Editing a minibinder against an Acinetobacter immunity protein

The starting design is a 94-residue minibinder that lays its third helix across the target, with its fourth helix and tail alongside. The target is an Immunity protein 35 domain-containing protein from Acinetobacter, possibly a single domain of it. All structures and binding outcomes here are computed predictions, not laboratory measurements.

Target sequence: MNFIQAKEIALKELTEISNYLGEKCIFFKTYEVKDKGWVFSYNTEEYLLKQNYSHALAGNHPMFVTLDGKLKYINLEEYDKLFENTWTKVIVE

Starting design: MLFDLDIENFSGLSEEEKEKKAKEFFEEAKKLSDKKSDVEEFEKLFWEIEKNEKSSREIMLAYMKLQKEFYKKYPDNPELVEKFLLAFEVVLGF

In silico complex, binder last:
Amino acid sequence: MNFIQAKEIALKELTEISNYLGEKCIFFKTYEVKDKGWVFSYNTEEYLLKQNYSHALAGNHPMFVTLDGKLKYINLEEYDKLFENTWTKVIVE
Amino acid sequence: MLFDLDIENFSGLSEEEKEKKAKEFFEEAKKLSDKKSDVEEFEKLFWEIEKNEKSSREIMLAYMKLQKEFYKKYPDNPELVEKFLLAFEVVLGF
Repeated sequence: MNFIQAKEIALKELTEISNYLGEKCIFFKTYEVKDKGWVFSYNTEEYLLKQNYSHALAGNHPMFVTLDGKLKYINLEEYDKLFENTWTKVIVE
Repeated sequence: MLFDLDIENFSGLSEEEKEKKAKEFFEEAKKLSDKKSDVEEFEKLFWEIEKNEKSSREIMLAYMKLQKEFYKKYPDNPELVEKFLLAFEVVLGF
């Protein structure tokens, strides 16, 4: 699995979240974690691009897409563990 | 991390300690509100979300929807909104 395939999986889920909330969400920070997969962080477009703090989300656990194409939400402990002693690359789009 | 808060001040807390801290944030929010009963109702809804035996995804989504309802109620009170969100962050970790 490559980044493009992983992003397609994550974007499908983000669209479902956006529809559920009635508000557009976007990715803002994505990491490739060597030999493990990709981490996608998101929040509302209003918050991230327009700095409208009344649209900010908390409890918006990042999406982790594994090398075999599974998507799961990770908590803070899992997030920190993924980056322990592991090469990571920030993906800018 | 919405407010550049140091989440590590909450790391290592037990679930009981996290709940206590969240209650403290809700009490601060109530003090900032001109209608305490409205904030009390949102706090009640906050504590009820995990009683449903739904998936972690559905629980996360329910919390985010509660946040949006709170924002609709207090669109011009950023200090009140901040206290409400701190309660979410200490319990949920993000």

The binder's Arg57, in helix 3, forms salt bridges with target Glu13 and Glu16 and rests on Tyr73. What follows from Arg57 to His? The prediction is essentially unchanged, and arginine stays. Histidine keeps the tyrosine contact without either bridge, suggesting that these charge pairs add little.

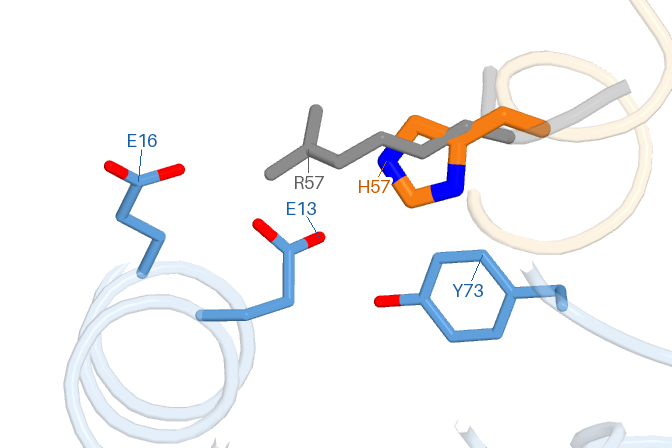
Arg57 to His, with the old side chain gray, the new one orange, and target Glu13, Glu16 and Tyr73 blue. Each close-up shows one of several predicted models, with close polar atoms joined by dashes; some don't hold up in repeat predictions, and the text doesn't count them.

At the binder's tail, Phe94 nestles among target His61, Pro62, Asn75, Leu76 and Tyr79. How does Phe94 to Leu fare? It underperforms in silico and is dropped. Leucine reaches only target Gly59 and His61, probably because it cannot span the surface that the ring covers.

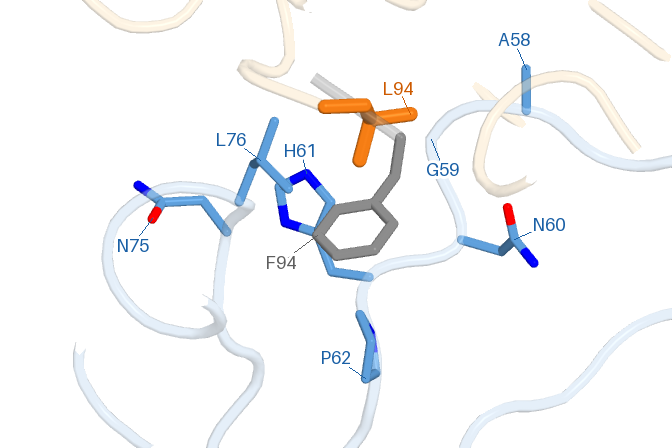
Phe94 to Leu beside target Gly59, His61, Pro62, Asn75 and Leu76.

The binder's Leu2, in a loop, only grazes target Tyr47, Ala56 and Leu57. What about Leu2 to Val? The candidate scores level with the working design and is set aside. The residue now lies against target Tyr47 and Ala56 and makes a backbone hydrogen bond to Tyr47, without evident benefit.

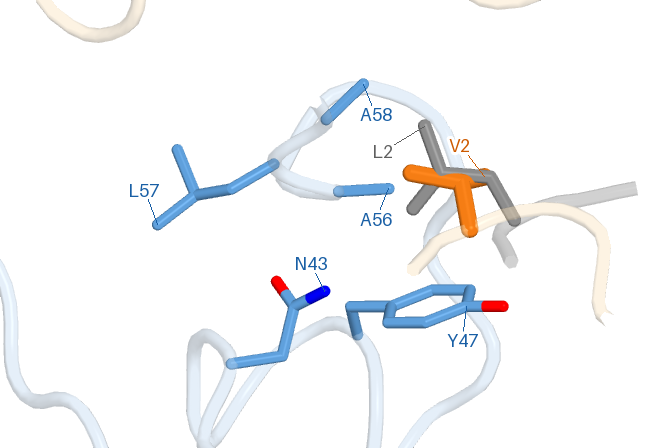
Leu2 to Val near target Tyr47, Ala56 and Leu57.

Return to the binder's Arg57, paired with target Glu13 and Glu16. Does Arg57 to Lys matter? The modelled interface holds steady, so arginine remains. Lysine preserves both bridges and the contact with target Tyr73, the one feature shared by all three side chains.

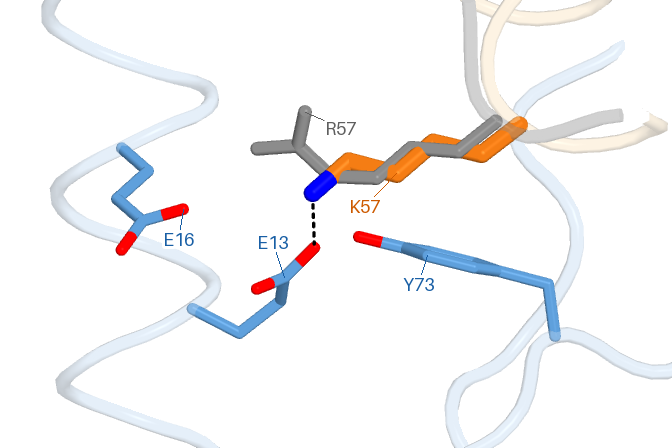
Arg57 to Lys with target Glu13, Glu16 and Tyr73.

Further along helix 3, the binder's Lys65 leans on target Tyr20. What would Lys65 to Leu do? It is computed to be neutral and is not kept. Leucine meets the same ring, so lysine's hydrocarbon stem may matter more here than its charge.

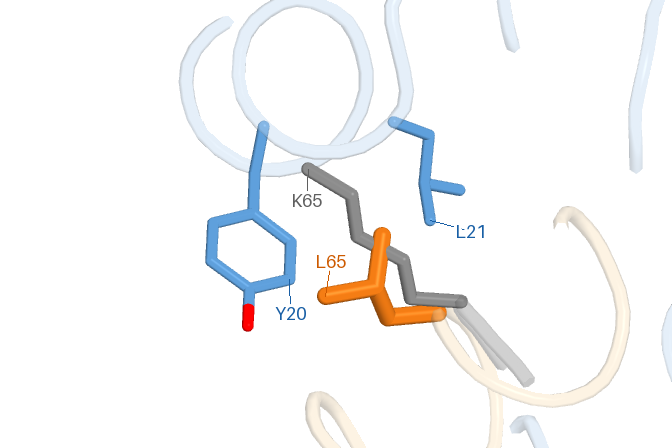
Lys65 to Leu beside target Tyr20 and Leu21.

The binder's Tyr71, also in helix 3, covers target Ser54, His55 and Ala56 and hydrogen bonds to the Ala56 backbone. How about Tyr71 to Thr? The prediction is about even, and the working design stands. Threonine touches target Ser54 and bonds to its backbone instead, so a large ring seems optional.

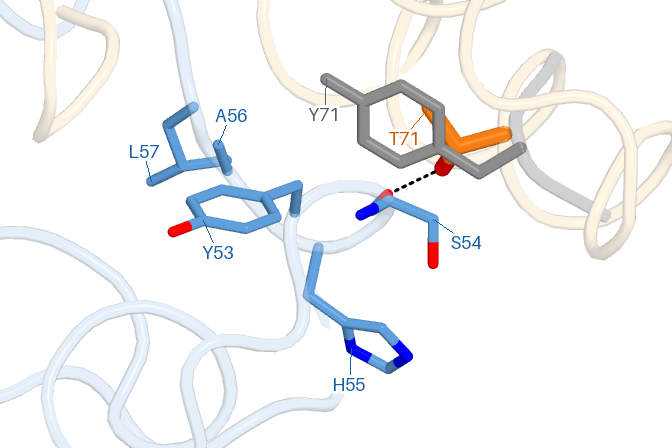
Tyr71 to Thr with target Ser54, His55 and Ala56.

Take that same binder tyrosine, on target Ser54 through Ala56, along with the binder's Leu85, which brushes target Ala58 from helix 4. What happens with Tyr71 to His plus Leu85 to Tyr? The pair comes out ahead in the prediction and enters the working design. Histidine contacts target Ser54 and His55, bonding to the Ser54 backbone, while the new tyrosine spreads over target Ala56, Leu57 and Ala58. Covering that nonpolar stretch plausibly helps, though neither edit can be credited alone.

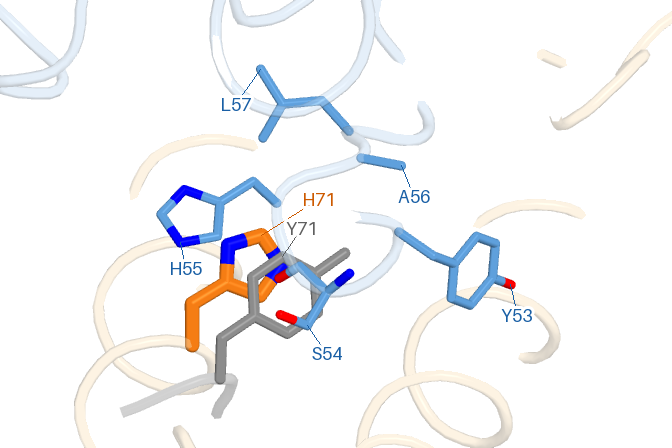
Tyr71 to His alongside target Tyr53 through Leu57.

The binder's loop residue Asn9 barely reaches target Leu76. Where does Asn9 to Met land? It is inferior by the score and is discarded. Methionine finds no lasting partner, and contacts shift elsewhere, with some lost along target Ser54 through Ala56. The cost may therefore be indirect.

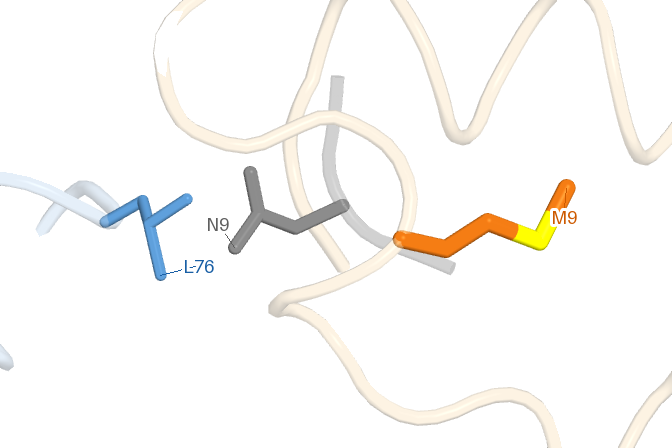
Asn9 to Met near target Leu76.

The binder's loop residue Phe3 touches target Tyr47 and Tyr53, with a backbone hydrogen bond to Tyr47, while its Tyr85 covers target Ala56 through Ala58. What of Phe3 to Pro with Tyr85 to Phe? The candidate ties in silico, and neither edit is retained. Proline has no stable contact, but phenylalanine covers the same patch as tyrosine, suggesting that the ring does this job without the hydroxyl.

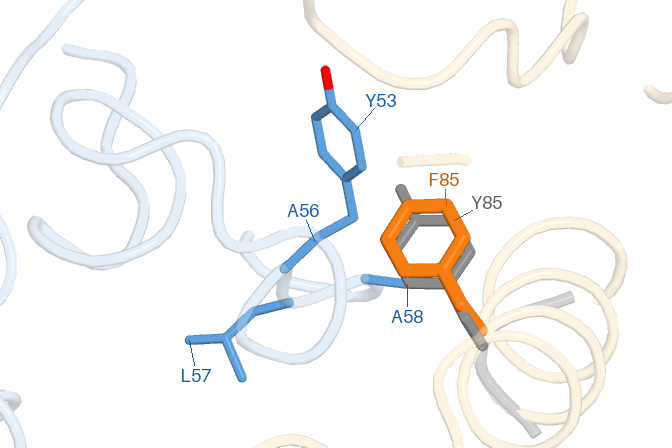
Tyr85 to Phe with target Ala56, Leu57 and Ala58.

In the working design, Lys65 both rests on target Tyr20 and bonds to its backbone, and the binder's Phe88 skims target Ala58 from helix 4. How do Lys65 to Val and Phe88 to Tyr do together? The modelled interface deteriorates, and both are dropped. Valine still touches target Tyr20 but lacks the hydrogen bond. The new tyrosine settles on target Ala58, while binder Tyr85 leaves target Leu57. Either edit could be responsible, and valine's poor fit to helices may contribute.

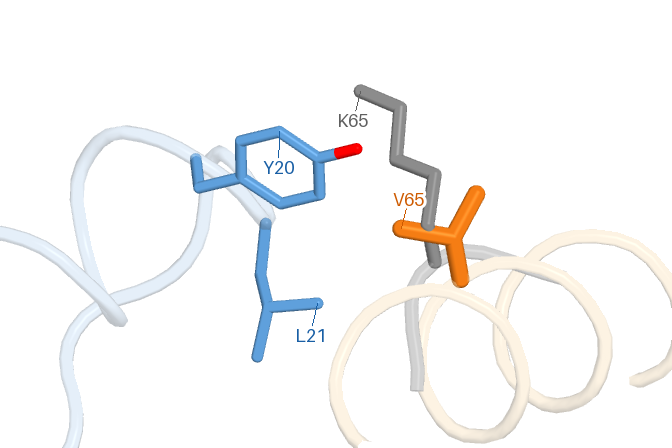
Lys65 to Val beside target Tyr20 and Leu21.

The binder's Val81, in helix 4, sits against target Ser54. What does Val81 to Leu bring? This candidate is superior by the score and becomes the working design. Leucine touches the same serine, but binder His71 gains a hydrogen bond to the target's Ala56 backbone, and binder Met64 and Phe88 pick up target Leu57 and Ala58, respectively. The longer, helix-friendly side chain may seat its neighbors better.

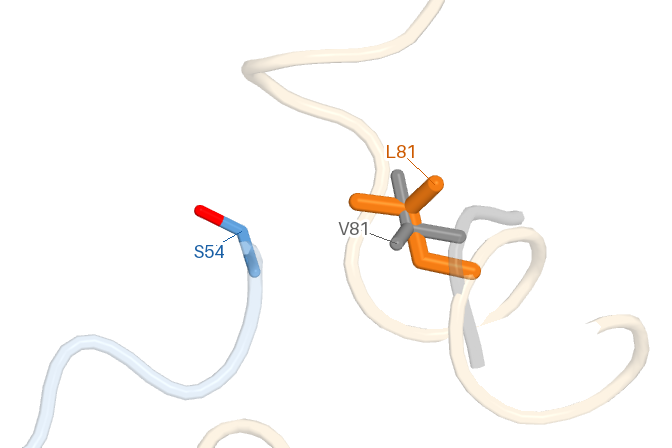
Val81 to Leu next to target Ser54.

The binder's His71 now bonds to the backbone of target Ser54 and Ala56 and also touches His55. What is the effect of His71 to Gly? The score hardly moves, and histidine stays. Glycine scarcely reaches target Ser54, while binder Pro78 and Leu81 meet target Tyr53, which may offset the lost bonds.

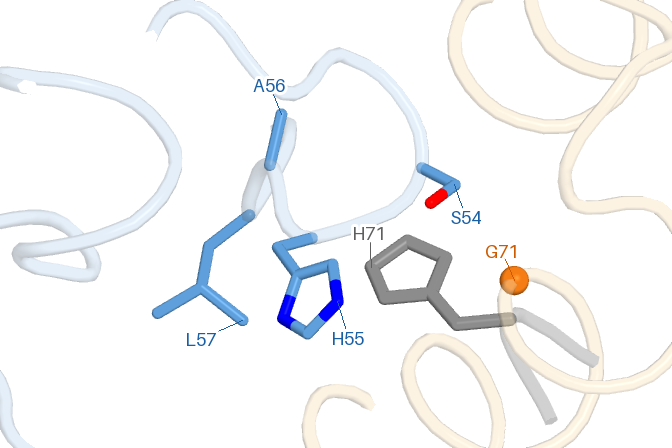
His71 to Gly with target Ser54, His55 and Ala56.

In helix 3, the binder's Met60 lies against target His61 and Tyr73. How does Met60 to Arg turn out? It is computed to be unfavorable and is rejected. Arginine hydrogen bonds to target His61 but gives up Tyr73. An uncharged chain that reaches both rings seems to suit this spot better.

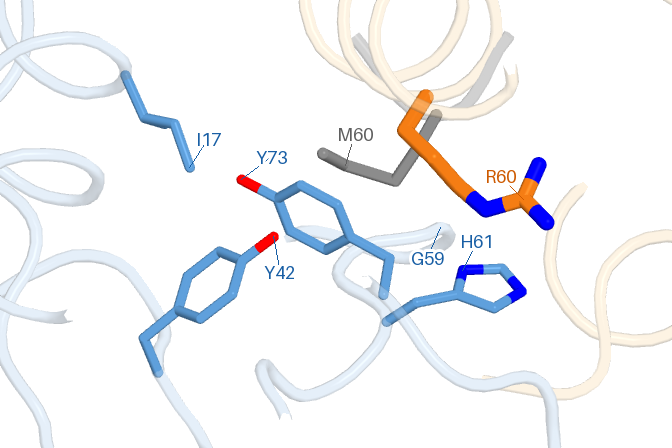
Met60 to Arg among target Tyr42, Gly59, His61 and Tyr73.

One turn along, the binder's Met64 is surrounded by target Ile17, Leu21, Tyr42, Leu57 and Asn60. What should we expect from Met64 to Glu? It draws level in the prediction, and methionine remains. Glutamate loses target Ile17, keeps the rest and hydrogen bonds to Tyr42. That bond may repay the cost of placing a charge in largely nonpolar surroundings.

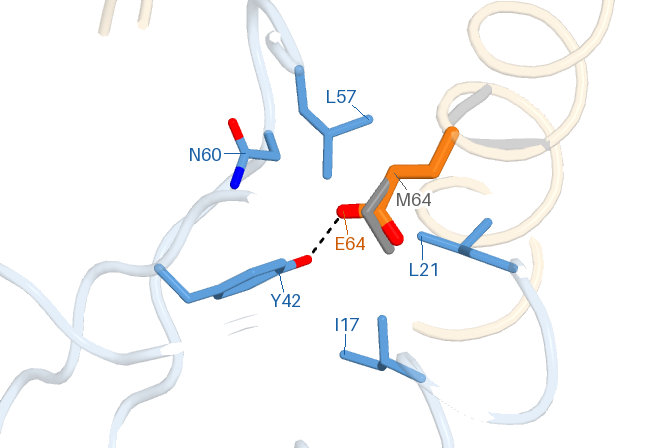
Met64 to Glu among target Ile17, Leu21, Tyr42, Leu57 and Asn60.

Another turn along, the binder's Lys68 touches target Leu21 and forms a salt bridge with Glu23. And Lys68 to Tyr? It comes out far behind in the prediction and is discarded. Tyrosine keeps both partners and adds target His55 and Leu57, but the bridge becomes a hydrogen bond. The binder also shifts, its Met64 leaving target Ile17 and Leu21 and its Arg57 leaving target Tyr73. Lost charge and added bulk may both unsettle the helix.

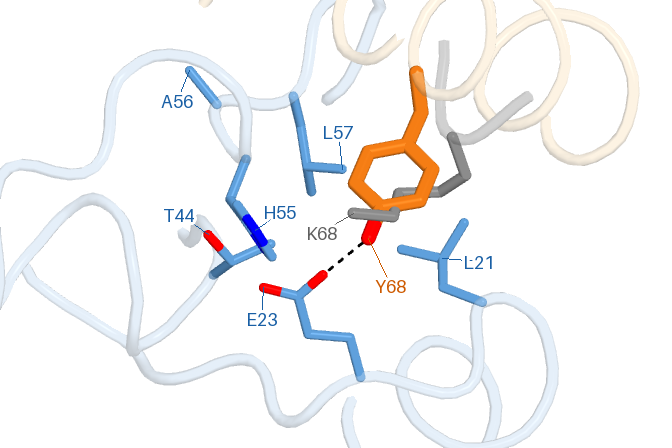
Lys68 to Tyr with target Leu21, Glu23, His55 and Leu57.

The binder's Met1, at the chain's start, just brushes target Tyr53, and its Ser56 in helix 3 has no regular target partner. What comes of Met1 to Gly with Ser56 to Glu? The computed result is much the same, and neither is adopted. Both new residues lack persistent target contacts, which probably explains the indifference.

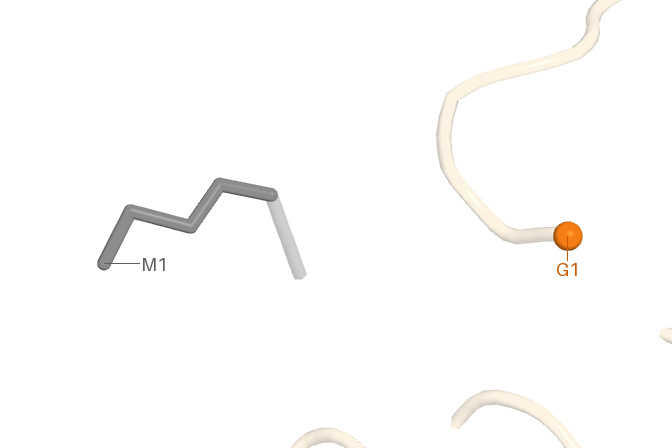
Met1 to Gly, with the old binder laid onto the new pose and no target residue near enough to draw.

In the present working design, Phe94 spans target Gly59, His61, Pro62, Asn75, Leu76 and Tyr79, and its backbone bonds to that of Gly59. How does Phe94 to Leu fare in this setting? It underperforms in silico by a wide margin, so phenylalanine stays. Leucine retains only target His61, Pro62 and Leu76, and the backbone bond disappears. Once again, the broad ring appears to fill this site better.

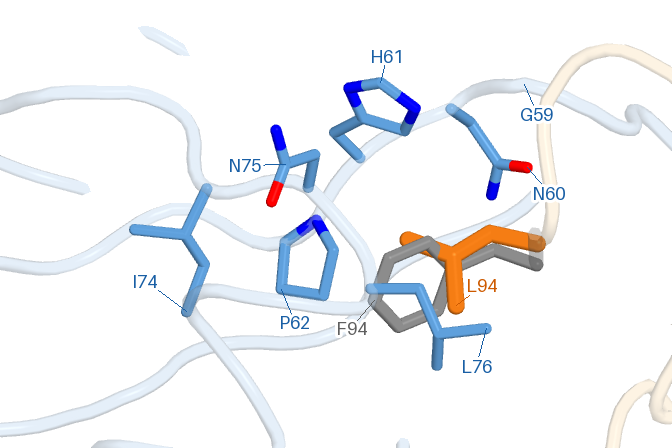
Phe94 to Leu near target Gly59, His61, Pro62, Asn75 and Leu76.

The best design overall carries Tyr71 to His, Val81 to Leu and Leu85 to Tyr. It outperforms the starting design in silico, and its interface is predicted with confidence.

Final design: MLFDLDIENFSGLSEEEKEKKAKEFFEEAKKLSDKKSDVEEFEKLFWEIEKNEKSSREIMLAYMKLQKEFHKKYPDNPELLEKFYLAFEVVLGF

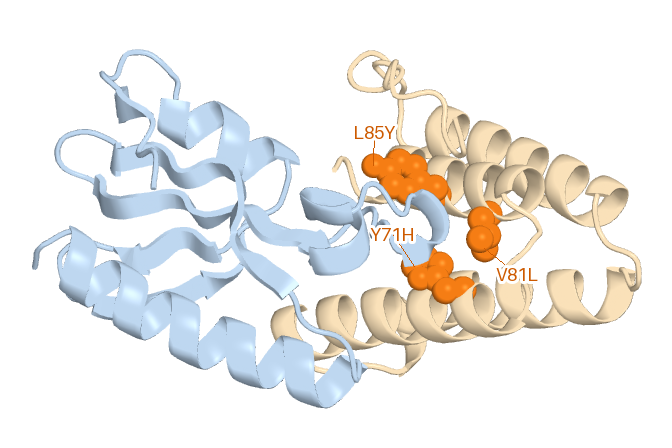
The whole final complex, with the target pale blue, the binder pale orange and the side chains that differ from the start as orange spheres.

So what does this target want from a binder? The predictions most strongly favor keeping phenylalanine at binder position 94, against the target surface around His61, Pro62 and Leu76, and lysine at 68, paired with target Glu23. They also prefer methionine to arginine at 60, beside target His61 and Tyr73. Along target Ser54 through Ala58, they favor leucine at binder position 81 and probably an aromatic ring at 85, although that ring's benefit appears only together with histidine at 71.

Binder positions 57 and 71 tolerate quite different side chains, 64 accepts glutamate, 65 accepts leucine, and edits to the first three residues make little difference. The predictions argue against shrinking the ring at 94, putting tyrosine at 68 or methionine at 9, and combining valine at 65 with tyrosine at 88. Above all, they favor keeping helix 3 and the tail seated over adding contacts for their own sake.